# Fitting a minibinder to a DUF6984 protein

The surface this binder covers is a stretch of β-strands, mixing hydrophobic and polar side chains, bordered by loops with exposed backbone and several acidic residues. It belongs to a DUF6984 domain-containing protein from the Rhizobium/Agrobacterium group.

Target sequence: MTVIWRELTAAERQIIQRLVRHASHGNIPATWDSEHYRAAEIDAFGSIRLRPRDKADLAAGAAARPVASAYFDDKEKPDPYGPLVDIILFEAAGVLCELQICRSDGGAILREIEADGIFLITCYEQHG

Starting binder, 63 residues: GKEELLKRYSKLLRLVIRKLGRDFQPFQPAYQWAVYYFQKNGSPEAREFLEEVIKEMEKILKQ

Predicted structure:
Amino acid sequence: MTVIWRELTAAERQIIQRLVRHASHGNIPATWDSEHYRAAEIDAFGSIRLRPRDKADLAAGAAARPVASAYFDDKEKPDPYGPLVDIILFEAAGVLCELQICRSDGGAILREIEADGIFLITCYEQHG
Amino acid sequence: GKEELLKRYSKLLRLVIRKLGRDFQPFQPAYQWAVYYFQKNGSPEAREFLEEVIKEMEKILKQ
């Protein structure tokens, strides 16, 4: 099956930009610039695989690791018991490779994820 | 099943985040990973890990 690579949507780009800005403490490496990437949809929740425009897909077996994550509340009215949307950005070999989107209860996401609404942006420590 | 476990996790997560605020961030990587991994493969190991996270949240809420 041929994977369909498309441009990032504005929402996807803004989410990634916000995550990488926090992960890099405001000094975004060129390899994490969202302008370099195309997306392939990988599930019904909005998760995407990322590939640089000017590079082939990552080699098989490259280990992915998270670099930043956040939550989003996809309900317009407060619900102290309702699920949250998990947003996790992954890299492999220094290149962004996946933006994982899933609601914590496995349900359909109720509204478009807005970069301004993501919270508890958490950077993952590097292990070397 | 799977849906029931995820719903239980989701309810507790909101309460734990409300209780801990920023102090939740050290738990966040493991918790998001647990849900991600369970949703992706549903293996007995992934289920056990998510159940351990749920038990931890229950303990936090009893403090």

All structures and outcomes here are computed, and none has been tested experimentally. Each trial mutates the incumbent, the best binder so far, and is compared with it.

## Trial 1

Are K7I and Q32N together predicted to be enhancing, neutral or detrimental for affinity? Strongly detrimental. Binder position 7, in helix 1, has no steady contact either way. In helix 2, Q32 hydrogen-bonds to target S69, D86 and the A70 backbone. N32 bonds to S69 and Y71 instead, suggesting that the shorter amide cannot span the original site.

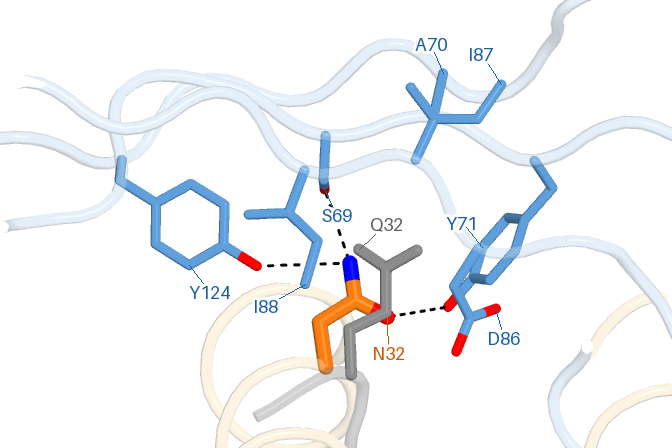
Q32N, old side chain gray and new orange, with target S69, A70, Y71 and D86 in blue. Here and below, any dashes link polar atoms that lie close in one sampled model; a bond that most other predictions lack is treated as absent in the text.

## Trial 2

Do P29F and W33F leave predicted binding intact? Yes, and they improve it. In helix 2, P29 touches target T122 and Y124, whereas F29 nestles among P66, I88, F90 and Y124 and bonds to Y124 through its backbone. Covering this hydrophobic patch plausibly outweighs position 33 losing its contact with target F90. Both mutations carry forward.

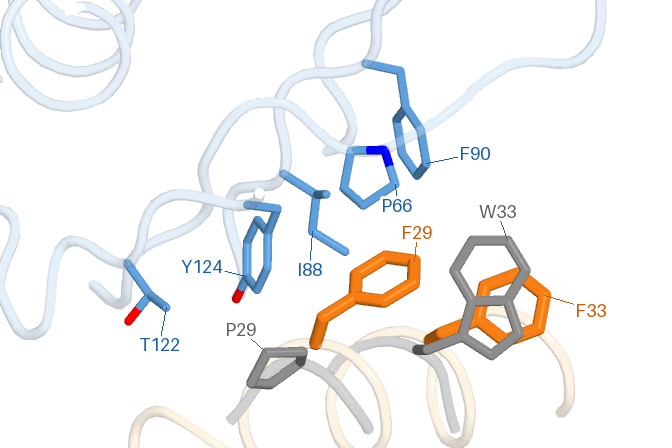
P29F and W33F with target P66, I88, F90 and Y124.

## Trial 3

Is modelled binding diminished with L13Q and Q32A? Yes, greatly. Position 13, in helix 1, trades contact with target Y71 for hydrogen bonds to D86 and S104. A32 cannot keep glutamine's bonds to target S69 and A70, which may be the greater cost.

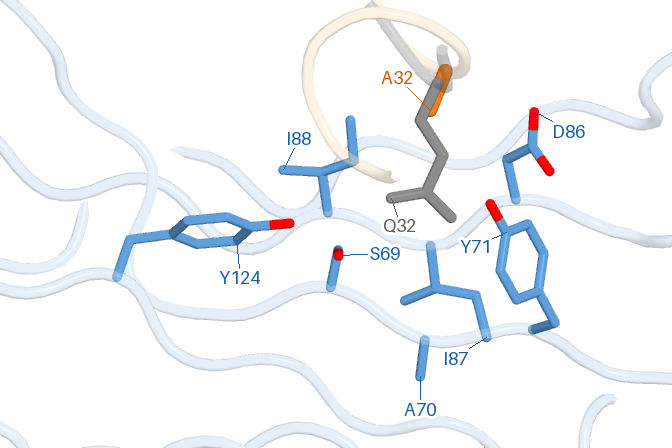
Q32A with target S69, A70, D86 and I88.

## Trial 4

Is the predicted effect of S10R enhancing, neutral or detrimental? Severely detrimental. S10, in helix 1, sits against target P83 and hydrogen-bonds to S104. With arginine the binder cannot be placed reliably, probably because this spot has little room.

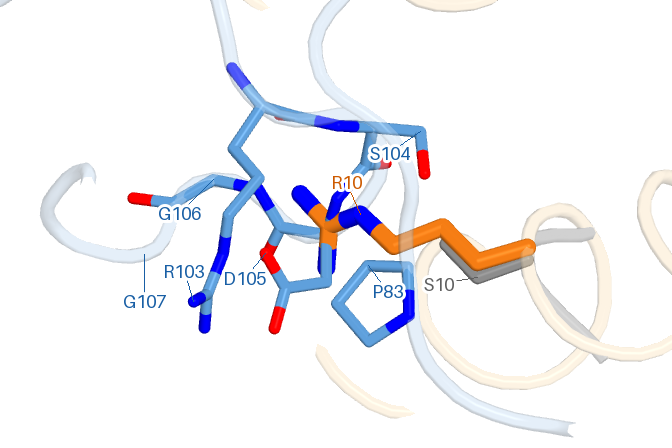
S10R overlaid on the incumbent's pose, with target P83, S104 and D105.

## Trial 5

Do Q28F and F29I leave computed binding intact? No, they impair it badly. F28, in helix 2, touches target Y71 and L120 but forfeits glutamine's hydrogen bonds to S69, T122 and the L120 backbone. I29 no longer reaches target F90. Either loss could matter.

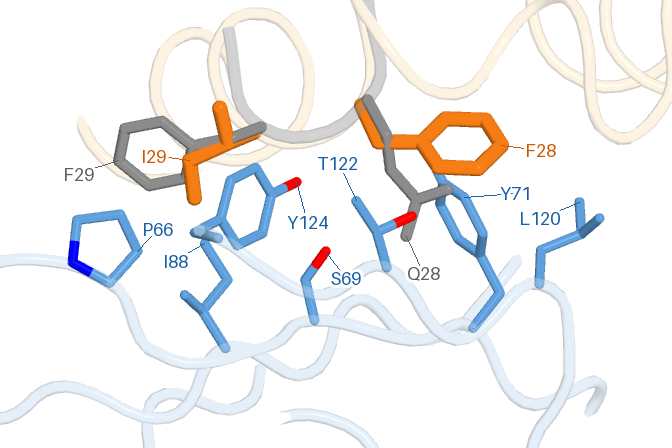
Q28F and F29I with target S69, Y71, I88 and T122.

## Trial 6

Is predicted binding diminished with I17M, F29L and Q32F? Yes, sharply. No dependable pose emerges. The mutations alter I17, which lies against target Y71 and L120, and remove both the F29 ring and the Q32 amide, so the cause is unresolved.

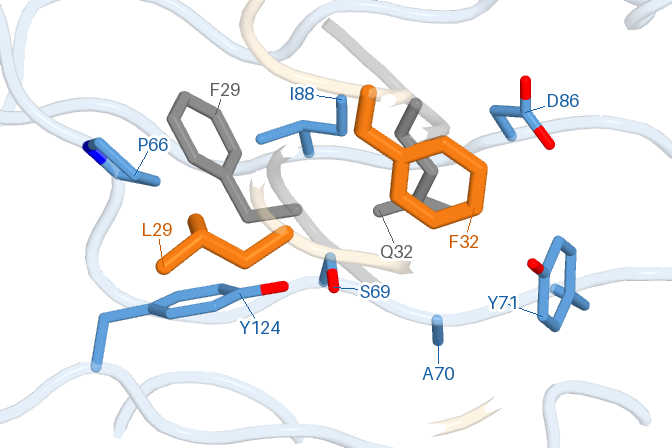
Q32F and F29L with target P66, S69, D86 and I88.

## Trial 7

Is V35N enhancing, neutral or detrimental for modelled affinity? Enhancing. V35, in helix 2, simply rests against target S104. Asparagine keeps that contact and adds a hydrogen bond to the S104 backbone, a likely source of the gain. Binder R18 also gains a bond to target Y81. V35N joins the incumbent.

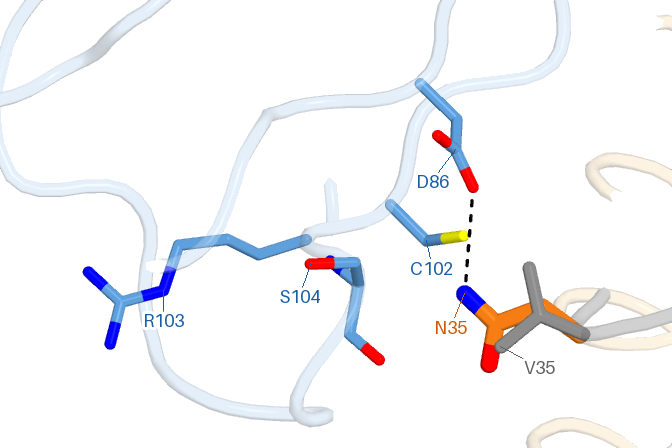
V35N with target C102, R103 and S104.

## Trial 8

Does predicted binding survive R14Q, N35D and Y36E intact? No, it is heavily impaired, and the pose becomes uncertain. In the incumbent, R14 reaches from helix 1 to form a salt bridge with target D73, and Y36 lies against target Q100 and C102. Removing a positive charge while adding acids may suit this acidic surface poorly.

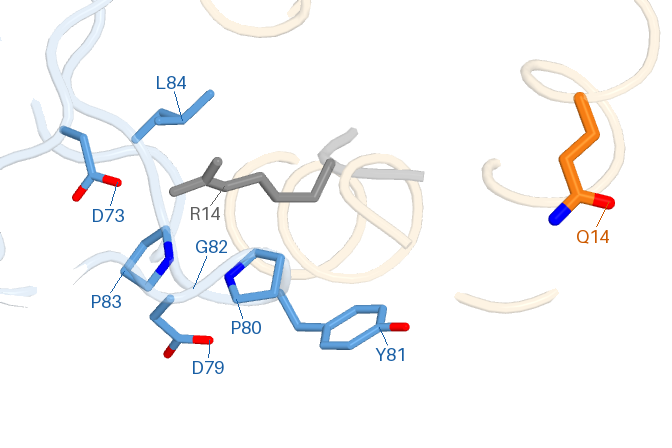
R14Q overlaid on the incumbent's pose, with target D73, D79 and Y81.

## Trial 9

Is expected binding diminished with L6Q, S10K and R18K? Yes, greatly, with no trustworthy placement. In the incumbent, these helix 1 positions touch target D105, S104 and Y81. Lysine at position 10 may crowd the site, as suspected for arginine, though it is not tested alone.

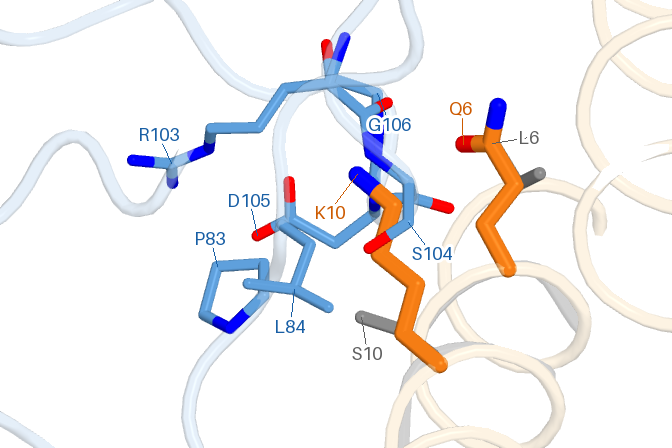
S10K and L6Q overlaid on the incumbent's pose, with target P83, S104 and D105.

## Trial 10

Are R14T, R22F and Q28E predicted to be enhancing, neutral or detrimental? Strongly detrimental, leaving no clear pose. Binder R22 only grazes target L120, so the other changes seem likelier causes. Threonine lacks the charge and reach of R14, and glutamate cannot donate hydrogen bonds as Q28 can.

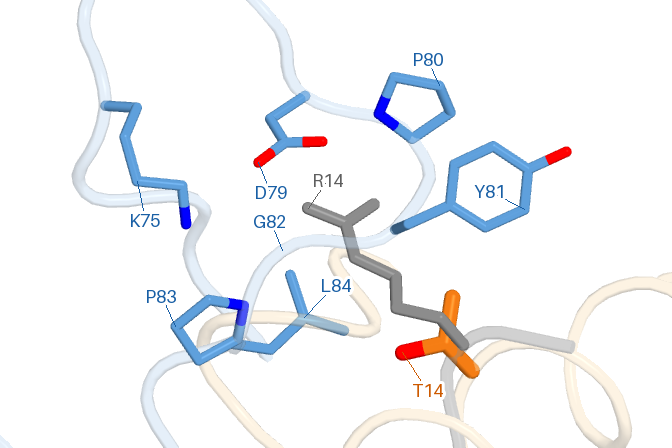
R14T overlaid on the incumbent's pose, with target D79, P80 and Y81.

## Trial 11

Does L13E leave predicted binding intact? Yes, essentially untouched. E13 keeps leucine's contact with target Y71 and adds a hydrogen bond to S104, but approaches the negative D86. Bond and repulsion may cancel. The incumbent stays.

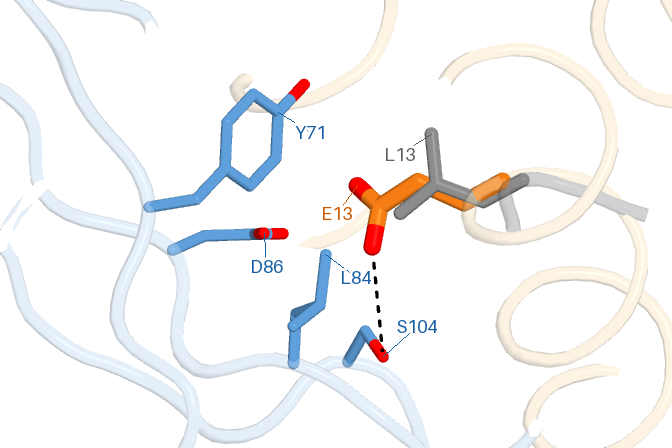
L13E with target Y71, D86 and S104.

## Trial 12

Is computed binding diminished with I17L, Q28F and Y36I? Yes, severely, and the binder's placement is unreliable. Position 28 again loses its hydrogen-bonding amide, but reshaping the side chains facing target Y71, L120, Q100 and C102 could also contribute.

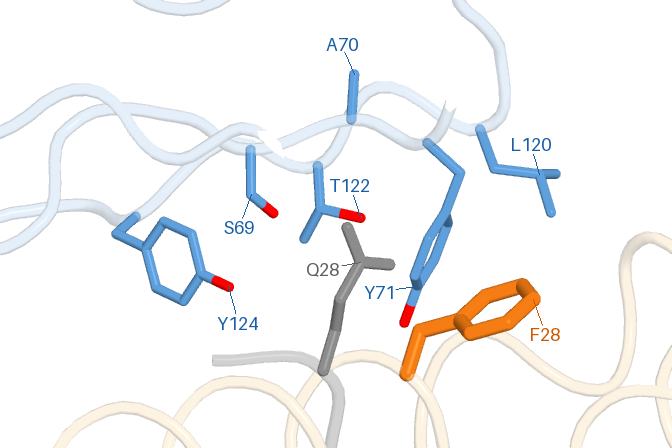
Q28F with target S69, Y71, L120 and T122.

## Trial 13

Are L13Y, I17F and F29S enhancing, neutral or detrimental for predicted affinity? Highly detrimental. Y13 gains a hydrogen bond to target Y71, but F17 loses touch with that ring, and little S29 gives up target I88 and F90. The salt bridge from R14 to target D73 also disappears, so the damage may be spread across both helices.

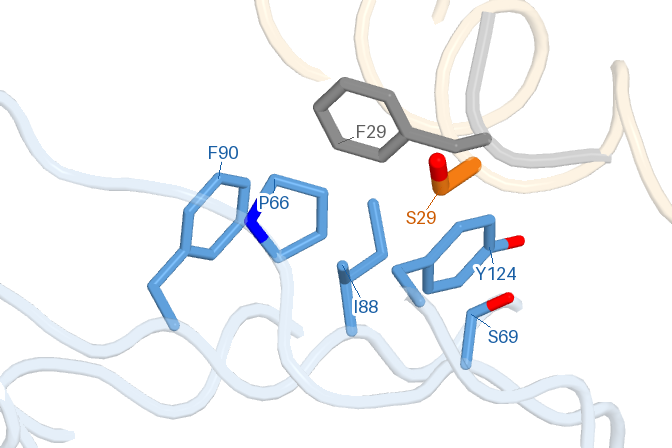
F29S with target P66, I88, F90 and Y124.

## Trial 14

Do L13I, R18K and N35K leave modelled binding intact? No, they impair it greatly. The original residues meet target Y71, Y81 and S104, respectively. Lysine may fit poorly where N35 bonds to the backbone, but without a credible pose the contacts cannot settle this.

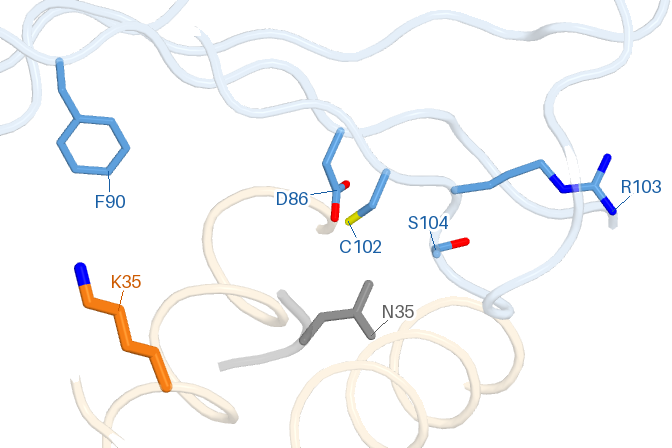
N35K overlaid on the incumbent's pose, with target C102, R103 and S104.

## Trial 15

Is predicted binding diminished with R14W and N35L? Yes, drastically, with no convincing pose. Tryptophan cannot form a salt bridge with target D73, and leucine's side chain cannot hydrogen-bond to S104. Hydrophobic bulk appears a poor substitute at these loops.

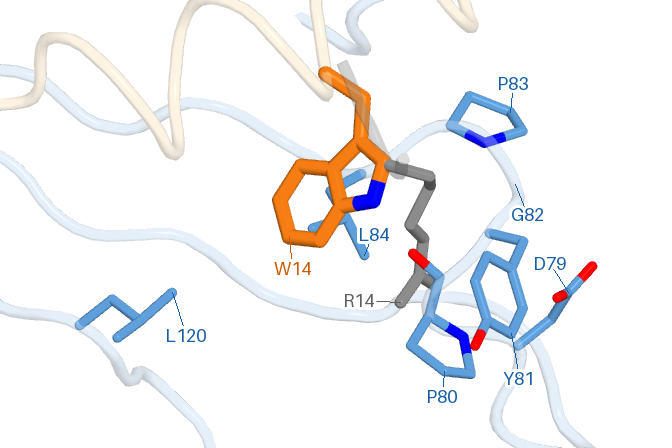
R14W with target D79, P80, Y81 and G82.

## Trial 16

Are L13E, R18N and F24I enhancing, neutral or detrimental for computed affinity? Enhancing. E13 again bonds to target S104, close to D86. Position 18 switches its hydrogen bond from target Y81 to the P80 backbone, while position 24, in helix 2, largely withdraws from target Y71.

Elsewhere, Q32 regains its bond to target D86 and F33 touches target F90, while N35 keeps only its hydrogen bond to target S104. Since L13E alone is neutral, the gain presumably needs at least one of the other mutations. All three carry forward.

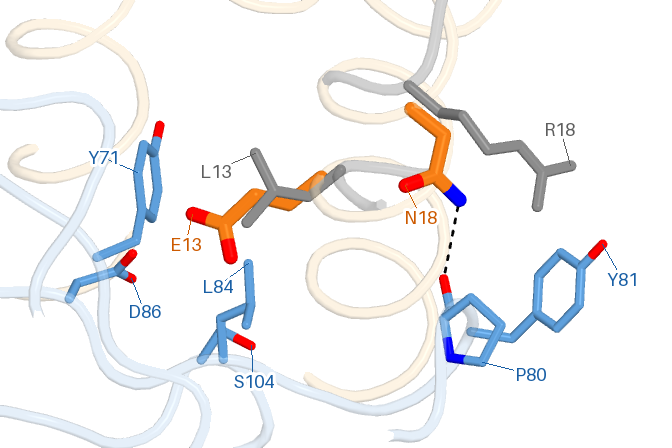
L13E and R18N with target Y71, P80, D86 and S104.

## Trial 17

Do R14A, Q28Y and N35F leave predicted binding intact? No, they impair it severely, and no reliable pose remains. The binder loses the arginine paired with target D73 and the amides bonded to S69, T122 and S104. Their separate costs are unknown.

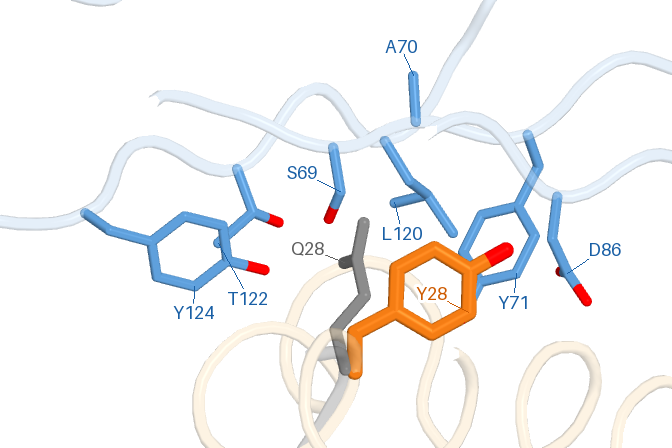
Q28Y overlaid on the incumbent's pose, with target S69, Y71 and T122.

## The resulting design

The best design comes from trial 16 and carries L13E, R18N, F24I, P29F, W33F and V35N. It is predicted to be far better than the start, with a confidently modelled interface.

Final sequence: GKEELLKRYSKLERLVINKLGRDIQPFQFAYQFANYYFQKNGSPEAREFLEEVIKEMEKILKQ

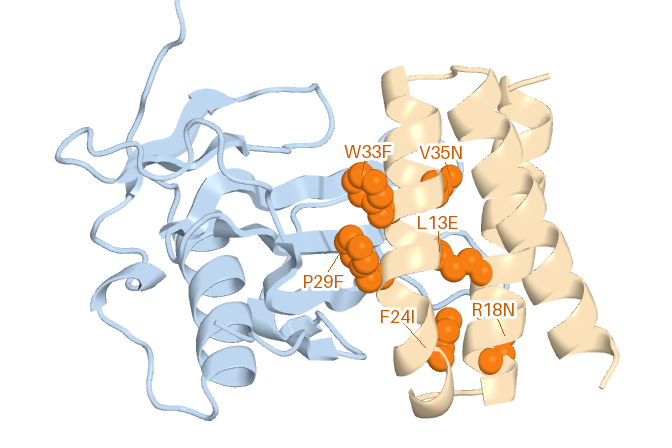
The final complex, target pale blue and binder pale orange, with side chains that differ from the start as orange spheres.

## What this target wants

Over the strands, the predictions favor an aromatic ring at binder position 29, covering target P66, I88, F90 and Y124. They also favor glutamines at 28 and 32, whose amides bond to target S69, D86, T122 and nearby backbone. I17 adds hydrophobic contact with target Y71 and L120.

At the loops, they favor a small serine at binder position 10 and asparagine at 35, both bonding to target S104. Arginine at 14 pairs with target D73 and grips the backbone of D79, P80 and G82. Position 13 accepts leucine or glutamate.

The predictions argue against long, positive side chains at 10, smaller residues at 29, and replacing R14, Q28, Q32 or N35. Single mutations support the preferences for S10 over arginine and N35 over valine, and the tolerance at 13. The rest is inferred from contacts and combined mutations.